Designing a minibinder against a Photobacterium DUF11 protein

The target was a DUF11 domain-containing protein from Photobacterium, possibly a single domain of the full protein. Its site consisted of several beta strands and their adjoining loops, offering both hydrophobic side chains and backbone groups for hydrogen bonding.

Target sequence: MKNLILIFLLNLALAFSASANQPLTSQMNAYLIEVDKNGKELLKSADEVSPKDTVEYQLVYKNHSDQSLSGLVITGPIPENTQYVGNTGKTIIASKFLVSIDGGSTFETEPVKREIMKDGKKVEVIIPPEKYTDVRWIPESPIKASEQQIYTYRIEVK

Starting minibinder, 85 residues: MIEVDFDELAELDEDVEIEVESPEEALEVVEQAQAYMASKAGEENPLPPIRLRPKGSDKFYGYIQRVPYIKGLKPIYGTHVYAYD

Co-folded model of the target and the binder:
């Protein structure tokens, strides 16, 4: 009945079950941010959202192995019909912060600058956070044995 | 162009690993996974987490990670790329 799988996979990159020794796990959580009358932020389940709601995405990486792992690159997408809330990309991990305005094809540091033609002259403009499609961190050091790293950023529903 | 049978992957109970030859090929898998997710509108987490491994290497380009479903937003599939050393 499922012999089709075997034939089809021979024509594709092979899919394997993860090994029992796989060292790194990742998880992404989403929280709705509410502000009480005292200005205190409360995090709630983000099961449903409406325009103007603020959501905090949380990216969690855990190195379960006894070895450091290097080359970690953390990318957080900005959902369609939302916009990145400027200056909310946050981590305690020493890292380089980058953003994309082209769907994750290229990444660069803030401020994102572009030249446009205005009245026959080249003028430099800053591309606002509302145009970002992705945010990214590149940690400056390996994730250590048994270390957990957490990265957060916020979006606003349009 | 790499082709992946996502219907078969959706039946798996565990994390999936796909060999890719380049970061470009990894992005193709991400795009295909996102299209598959869109075709399953209303389902939560229709795919297991998928790791993208360079052919001939024990390192990873990254994960196709589940993004939490939120009513009112289209499902998306995040990508995190890394390599050991």
């Amino acid at each position: 009945m499922k012999n089709l799988i075997l034939i089809f996979l021979l024509n594709l990159a092979l899919a394997f079950s993860a090994s029992a020794n796989q060292p790194l796990t990742s998880q992404m959580n989403a929280y709705l941010i509410e502000v009480d009358k005292n200005g205190k932020e409360l995090l709630k389940s983000a099961d449903e959202v409406s325009p103007k709601d603020t959501v905090e995405y949380q990216l969690v990486y855990k190195n379960h192995s006894d070895q450091s792992l290097s080359g970690l690159v953390i990318t957080g997408p900005i959902p369609e019909n939302t916009q990145y809330v400027g200056n909310t990309g946050k981590t305690i991990i020493a890292s380089k912060f980058l953003v994309s305005i082209d769907g994750g094809s290229t990444f660069e540091t803030e401020p994102v600058k572009r030249e446009i033609m205005k009245d026959g002259k080249k003028v430099e403009v800053i591309i606002p956070p509302e145009k970002y499609t992705d945010v990214r961190w590149i940690p400056e050091s390996p994730i250590k044995a048994s270390e957990q790293q957490i990265y957060t950023y916020r979006i606003e529903v349009k | 162009m790499i082709e992946v049978d996502f219907d078969e992957l959706a039946e798996l109970d565990e994390d999936v690993e796909i060999e890719v030859e380049s970061p470009e090929e990894a992005l193709e898998v991400v795009e295909q996974a996102q299209a598959y997710m869109a075709s399953k509108a209303g389902e939560e987490n229709p795919l297991p987490p998928i790791r993208l491994r360079p052919k001939g290497s024990d390192k990873f380009y990254g994960y196709i990670q589940r993004v939490p479903y939120i009513k009112g937003l289209k499902p998306i599939y995040g990508t995190h790329v890394y390599a050991y050393d």

All structures and outcomes here were computed, not measured, and real binding may differ.

At the start, the binder's loop from V67 to I76 lay across target residues including M28, V49 and P77. Its fourth strand, around H80 to Y82, ran beside target V73, while its first strand met target A15 and F16. Each step made one or more swaps in the running best, and only improvements were carried forward.

In step 1, the D5E variant showed essentially unchanged predicted binding. The pose shifted, but neither acidic side chain made a lasting target contact from this loop position. The starting design remained the running best.

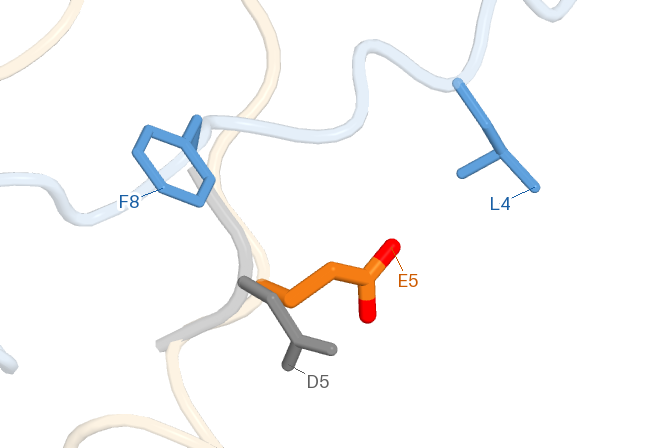
D5E near target L4 and F8, with the old side chain gray, the new one orange and target residues blue. Here and below, any dashes link polar atoms that lie close in one sampled model; the text goes by what most predictions agree on, which may be fewer bonds.

Step 2 tried I70A, which tended to worsen predicted binding. The loop isoleucine had packed against target A46, E48, V49 and Y57, and the variant could not be placed reliably. Alanine was probably too small to cover this largely hydrophobic patch, and it was dropped.

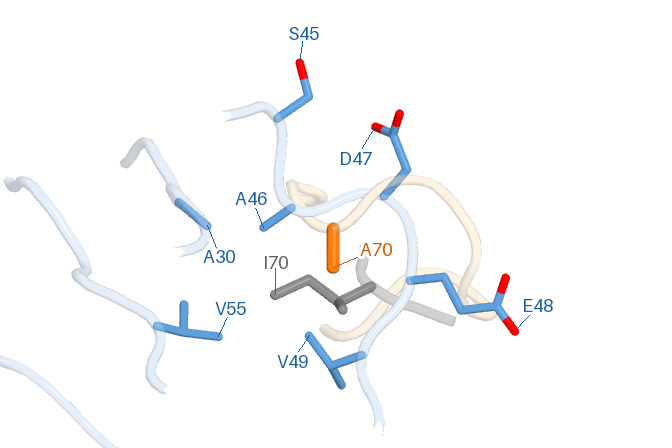
I70A overlaid on the earlier pose, near target A46, E48 and V49.

In step 3, E17A/I70F/K71E/L73V was unfavorable for predicted binding and was discarded. Besides altering I70, it changed E17, whose backbone had paired with target F16; K71, whose backbone had paired with target D47 and V49; and L73, which had rested on target V49 and T82. No dependable pose emerged, and no single swap could be blamed.

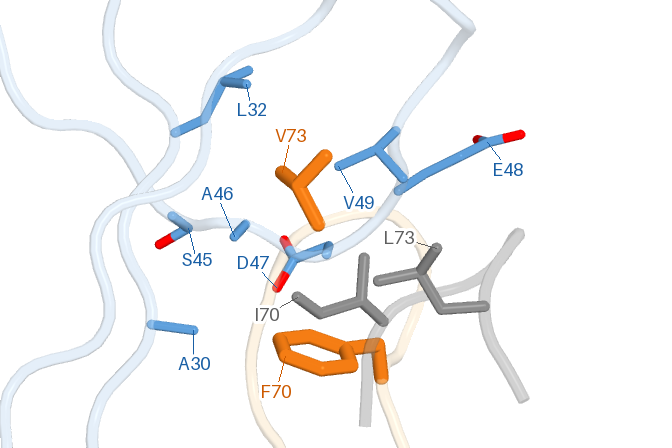
I70F and L73V overlaid on the earlier pose, near target A46 to V49.

The P68S/Y69V variant of step 4 showed poorer predicted binding and was set aside. P68 had lain against target M28, N29 and A30, while Y69 only grazed target A46 and D47. Losing the rigid proline may have loosened the loop, though the variant's placement was too uncertain to tell.

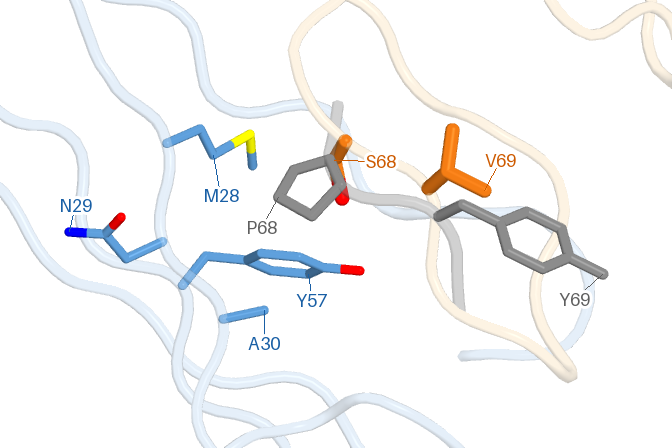
P68S and Y69V with target M28, N29, A30 and Y57.

Step 5 brought V16D/I70Y, which tended to weaken modelled binding and was not kept. The variant had no clear pose. V16, in the first strand, had only brushed target A15 and F16, so a poor fit of the bulky tyrosine in I70's patch seemed the likelier cause.

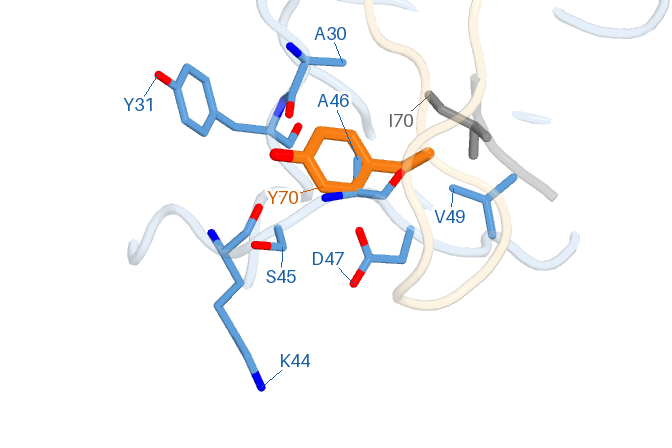
I70Y overlaid on the earlier pose, near target A30, A46 and V49.

In step 6, R66E/L73A was predicted to be unfavorable for binding. R66, in the third strand, had scarcely reached target M28, whereas L73 had packed against target V49 and T82. Either the charge reversal or the shorter side chain might explain why no convincing pose was found. The starting design still stood.

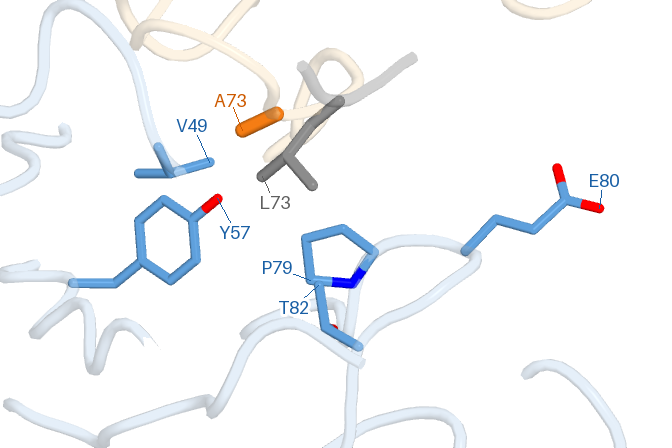
L73A overlaid on the earlier pose, near target V49, P79 and T82.

In step 7, the I76A/H80Y/A83E variant showed better predicted binding and became the running best. In the loop, A76 kept isoleucine's packing against target P77 and P79. In the fourth strand, H80 had hydrogen-bonded to target Y61 and the T75 backbone; Y80 instead packed against target L24, S26 and Y61. Where A83 had only skimmed target S70 and G71, E83 packed against them and hydrogen-bonded to S70, including backbone to backbone.

The pose shifted, and the backbones of binder G72 and K74 bonded to target N81, while I70 left target A46. Longer strand pairing plausibly helped, but the swaps were not tested separately.

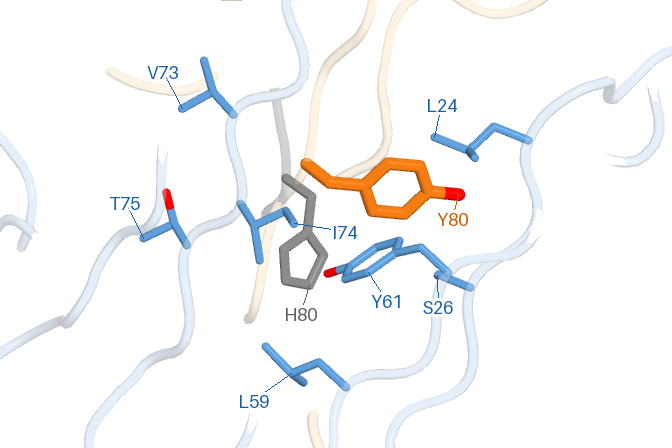
H80Y with target L24, S26, Y61 and T75.

Step 8 tried P68R/V81A, which worsened predicted binding greatly and was rejected. P68 had sat against target M28 to A30, and V81 had both paired with and packed against target V73. The variant lacked a trustworthy pose, perhaps because the loop and strand were disturbed together; alanine favors strands less than valine does.

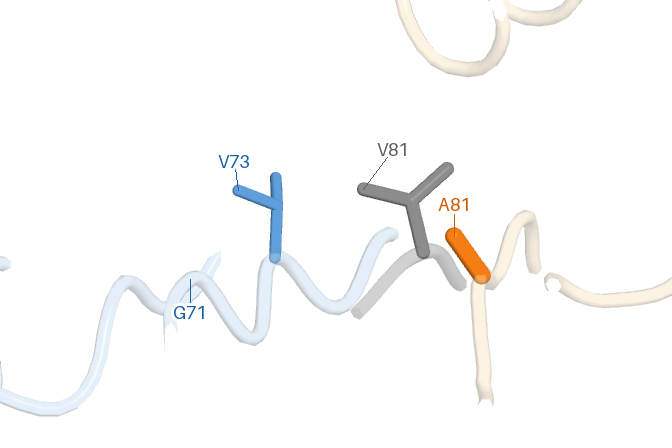
V81A overlaid on the earlier pose, near target G71 and V73.

In step 9, G78R was favorable for predicted binding and was carried forward. The fourth-strand glycine had hardly met target T75 and P77. Arginine hydrogen-bonded to the side chain and backbone of target S26 and packed against target M28 and L59, so its long aliphatic stem and polar tip appeared to suit this mixed surface. Elsewhere, K71 gained a salt bridge with target E48, I70 regained target A46, and P68 lost target N29 and A30.

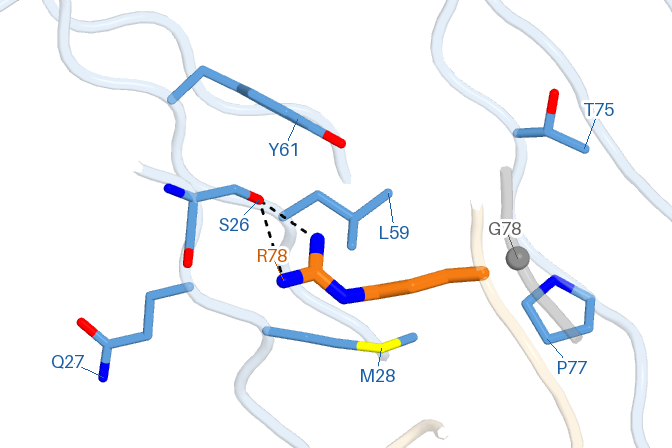
G78R with target S26, M28 and L59.

The V67P/R78I variant of step 10 showed poorer modelled binding and was dropped. Isoleucine kept the packing against target M28 and L59, but its side chain could not hydrogen-bond to target S26. In the loop, proline retained valine's contact with target M28 and lost target P77. Either loss may have mattered.

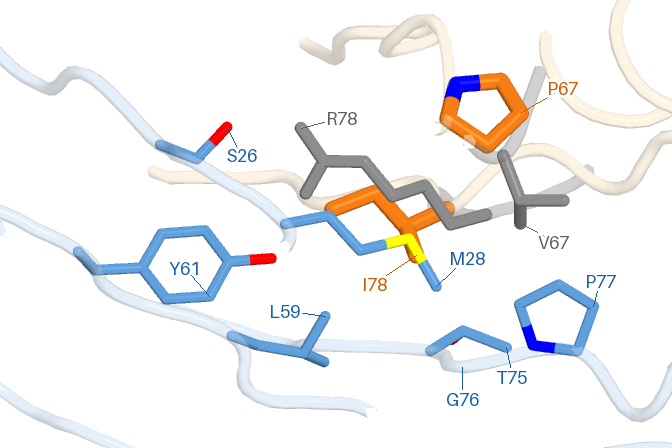
R78I and V67P with target S26, M28, L59 and P77.

Step 11 introduced A38V/R51S/Y82T, which tended to worsen predicted binding and was not kept. A38 and R51 had made only glancing contacts, which vanished as the pose shifted. Y82 had spread over target P23, L24, L69 and L72; threonine kept L24 and L72 and bonded to the target S70 backbone. That bond may not have repaid the loss of the broad aromatic surface.

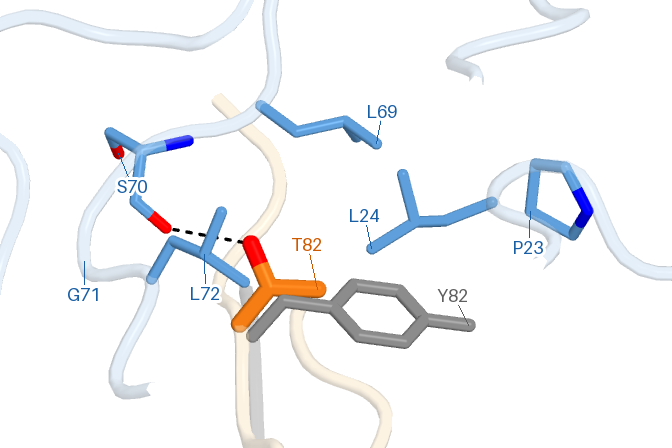
Y82T with target P23, L24, L69, S70 and L72.

In step 12, D58S/R78Q was unfavorable for computed binding and was discarded. Loop position 58 stayed in marginal contact with target N21. Glutamine hydrogen-bonded to target S26 and Y61 and packed against target M28, but lost arginine's hold on the S26 backbone and target L59. The K71 salt bridge also went. Since both glutamine and isoleucine missed that backbone bond, arginine's reach and polar tip may have mattered together.

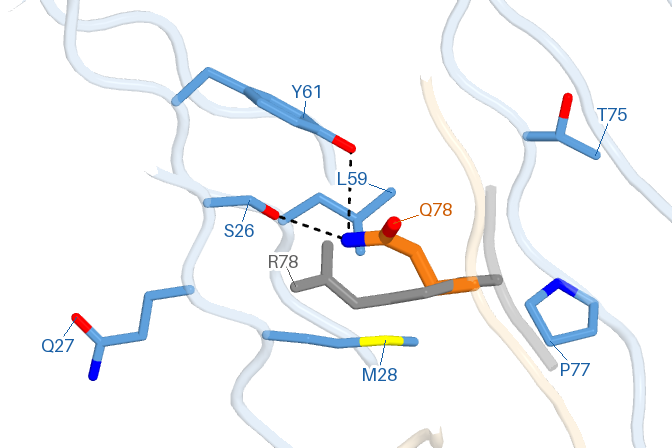
R78Q with target S26, M28, L59 and Y61.

In step 13, the E17H/K71L/V81Y variant showed far poorer predicted binding, leaving the running best unchanged. E17 had been peripheral, but leucine could not reproduce K71's salt bridge to target E48, and tyrosine may have crowded V81's place beside target V73. Without a reliable pose, the cause stayed uncertain.

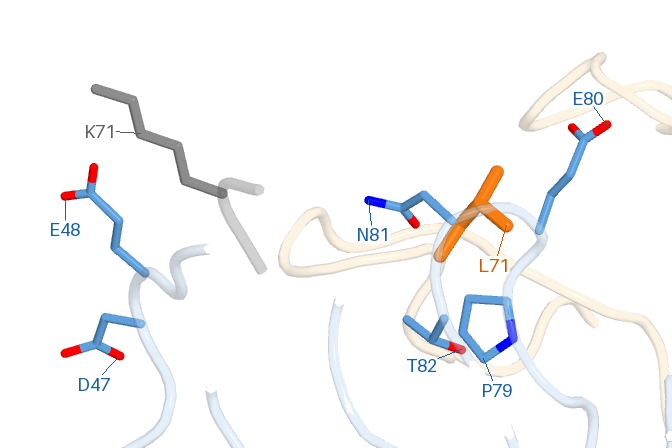
K71L overlaid on the earlier pose, near target D47, E48 and N81.

Step 14 tried L12Y/P23L, which tended to improve predicted binding, and both swaps were kept. Loop position 12 had no stable target contact before or after. In the binder's second helix, L23 met target G71 where proline had made no steady contact, and binder L27 reached target V73. This added packing may have contributed.

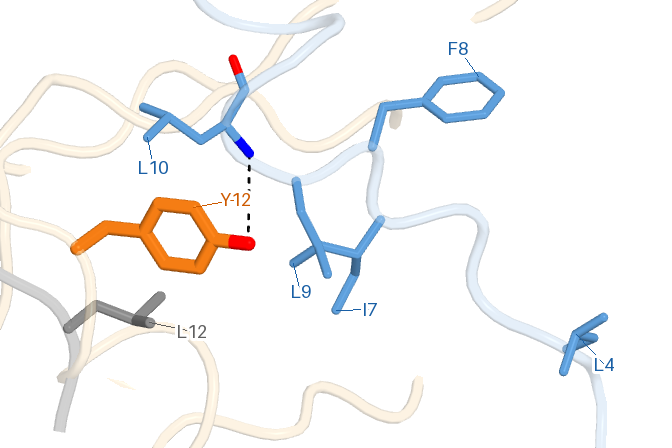
L12Y with target L4, I7, F8, L9 and L10.

In step 15, A10S/D15E/E17V/R51E was favorable for predicted binding and gave a new running best. Positions 10 and 15 still made no steady contact, position 17 lost a faint touch on target A13, and position 51 went from grazing target A18 to grazing target Q22. In the shifted pose, E83 formed a hydrogen bond to target S70 anew, while the helix contacts from step 14 disappeared. The contacts did not clearly explain the gain.

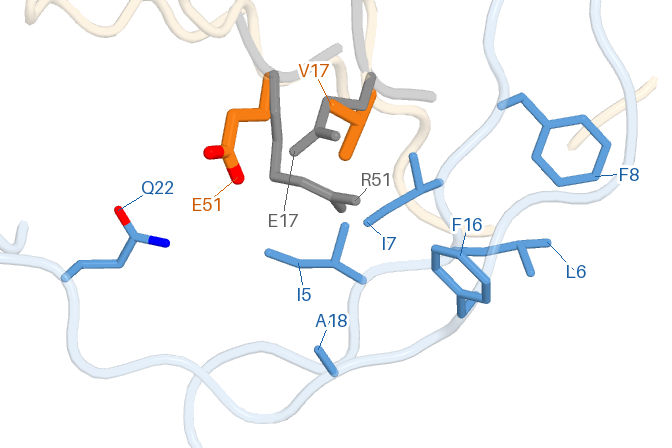
E17V and R51E with target F8, F16, A18 and Q22.

The K40H/Y84I variant of step 16 showed about the same predicted binding and was not adopted. Helix position 40 stayed off the interface. As the pose moved, I84 kept tyrosine's contact with target P23 and added target Q67 and L69, while binder D85 bonded to target S68. Extra contacts at the tail thus brought no evident advantage.

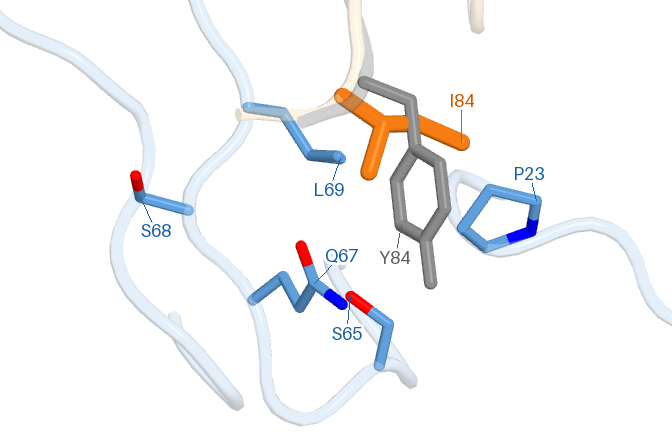
Y84I with target P23, Q67, S68 and L69.

Step 17 brought S39E/V67A, which tended to weaken modelled binding and was dropped. Helix position 39 had no lasting contact either way. V67 had packed against target M28, Y57 and P77, whereas alanine reached only M28, and binder L73 also lost target I155. Thinner hydrophobic packing under the loop was the likely cost.

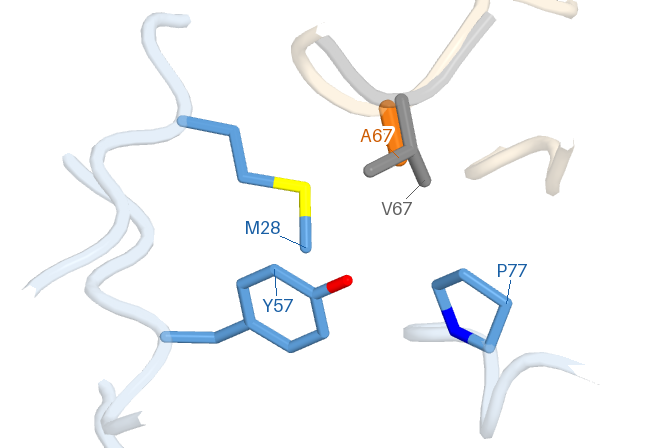
V67A with target M28, Y57 and P77.

In step 18, Y63K was unfavorable for predicted binding and was rejected. The third-strand tyrosine had hydrogen-bonded to and packed against target Q22, while the flexible lysine held no steady contact. A salt bridge gained between binder K74 and target E80 apparently did not compensate.

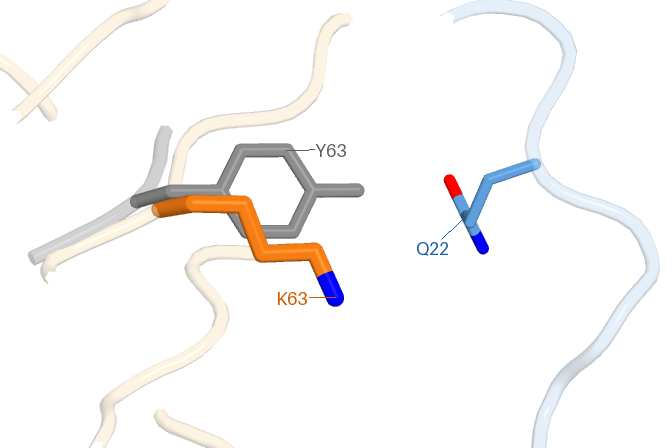
Y63K with target Q22.

The best design overall came from step 15 and was predicted to bind far better than the start, with a confidently modelled interface. It carried A10S/L12Y/D15E/E17V/P23L/R51E/I76A/G78R/H80Y/A83E.

Final sequence: MIEVDFDELSEYDEEVVIEVESLEEALEVVEQAQAYMASKAGEENPLPPIELRPKGSDKFYGYIQRVPYIKGLKPAYRTYVYEYD

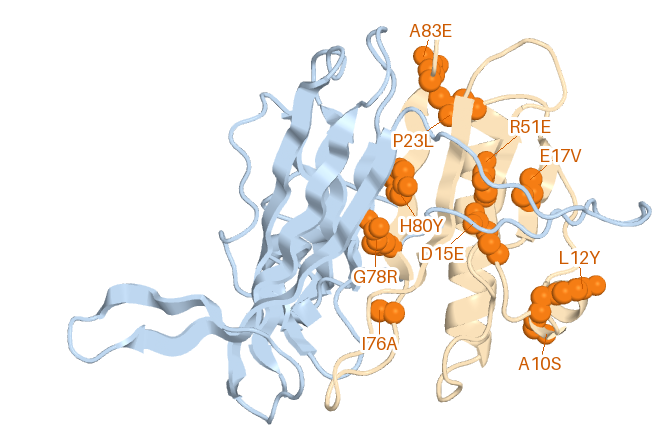
The final complex, with the target pale blue, the binder pale orange and side chains that differ from the start as orange spheres.

The predictions favored a binder that held this target through the loop at 67 to 76 and the strand after it. In the loop, they favored V67, P68, I70 and L73, whose medium-sized nonpolar side chains covered the surface around target M28, V49 and P77, with a positive K71 beside target E48. Alanine sufficed at 76. In the strand, they favored arginine at 78 reaching target S26, the only improvement isolated to a single swap. With it went tyrosines at 80 and 82 over target L24, and backbone pairing from T79, V81 and E83 to target T75, V73 and S70. Binder Y63 supplied a ring and a hydrogen bond against target Q22.

The predictions argued most directly against alanine at 70 and lysine at 63. Combined swaps also cautioned against aromatic residues at 70, trimming 67, 73 or 82, and replacing P68, K71, R78 or V81. Both of the largest predicted losses altered V81 together with the loop.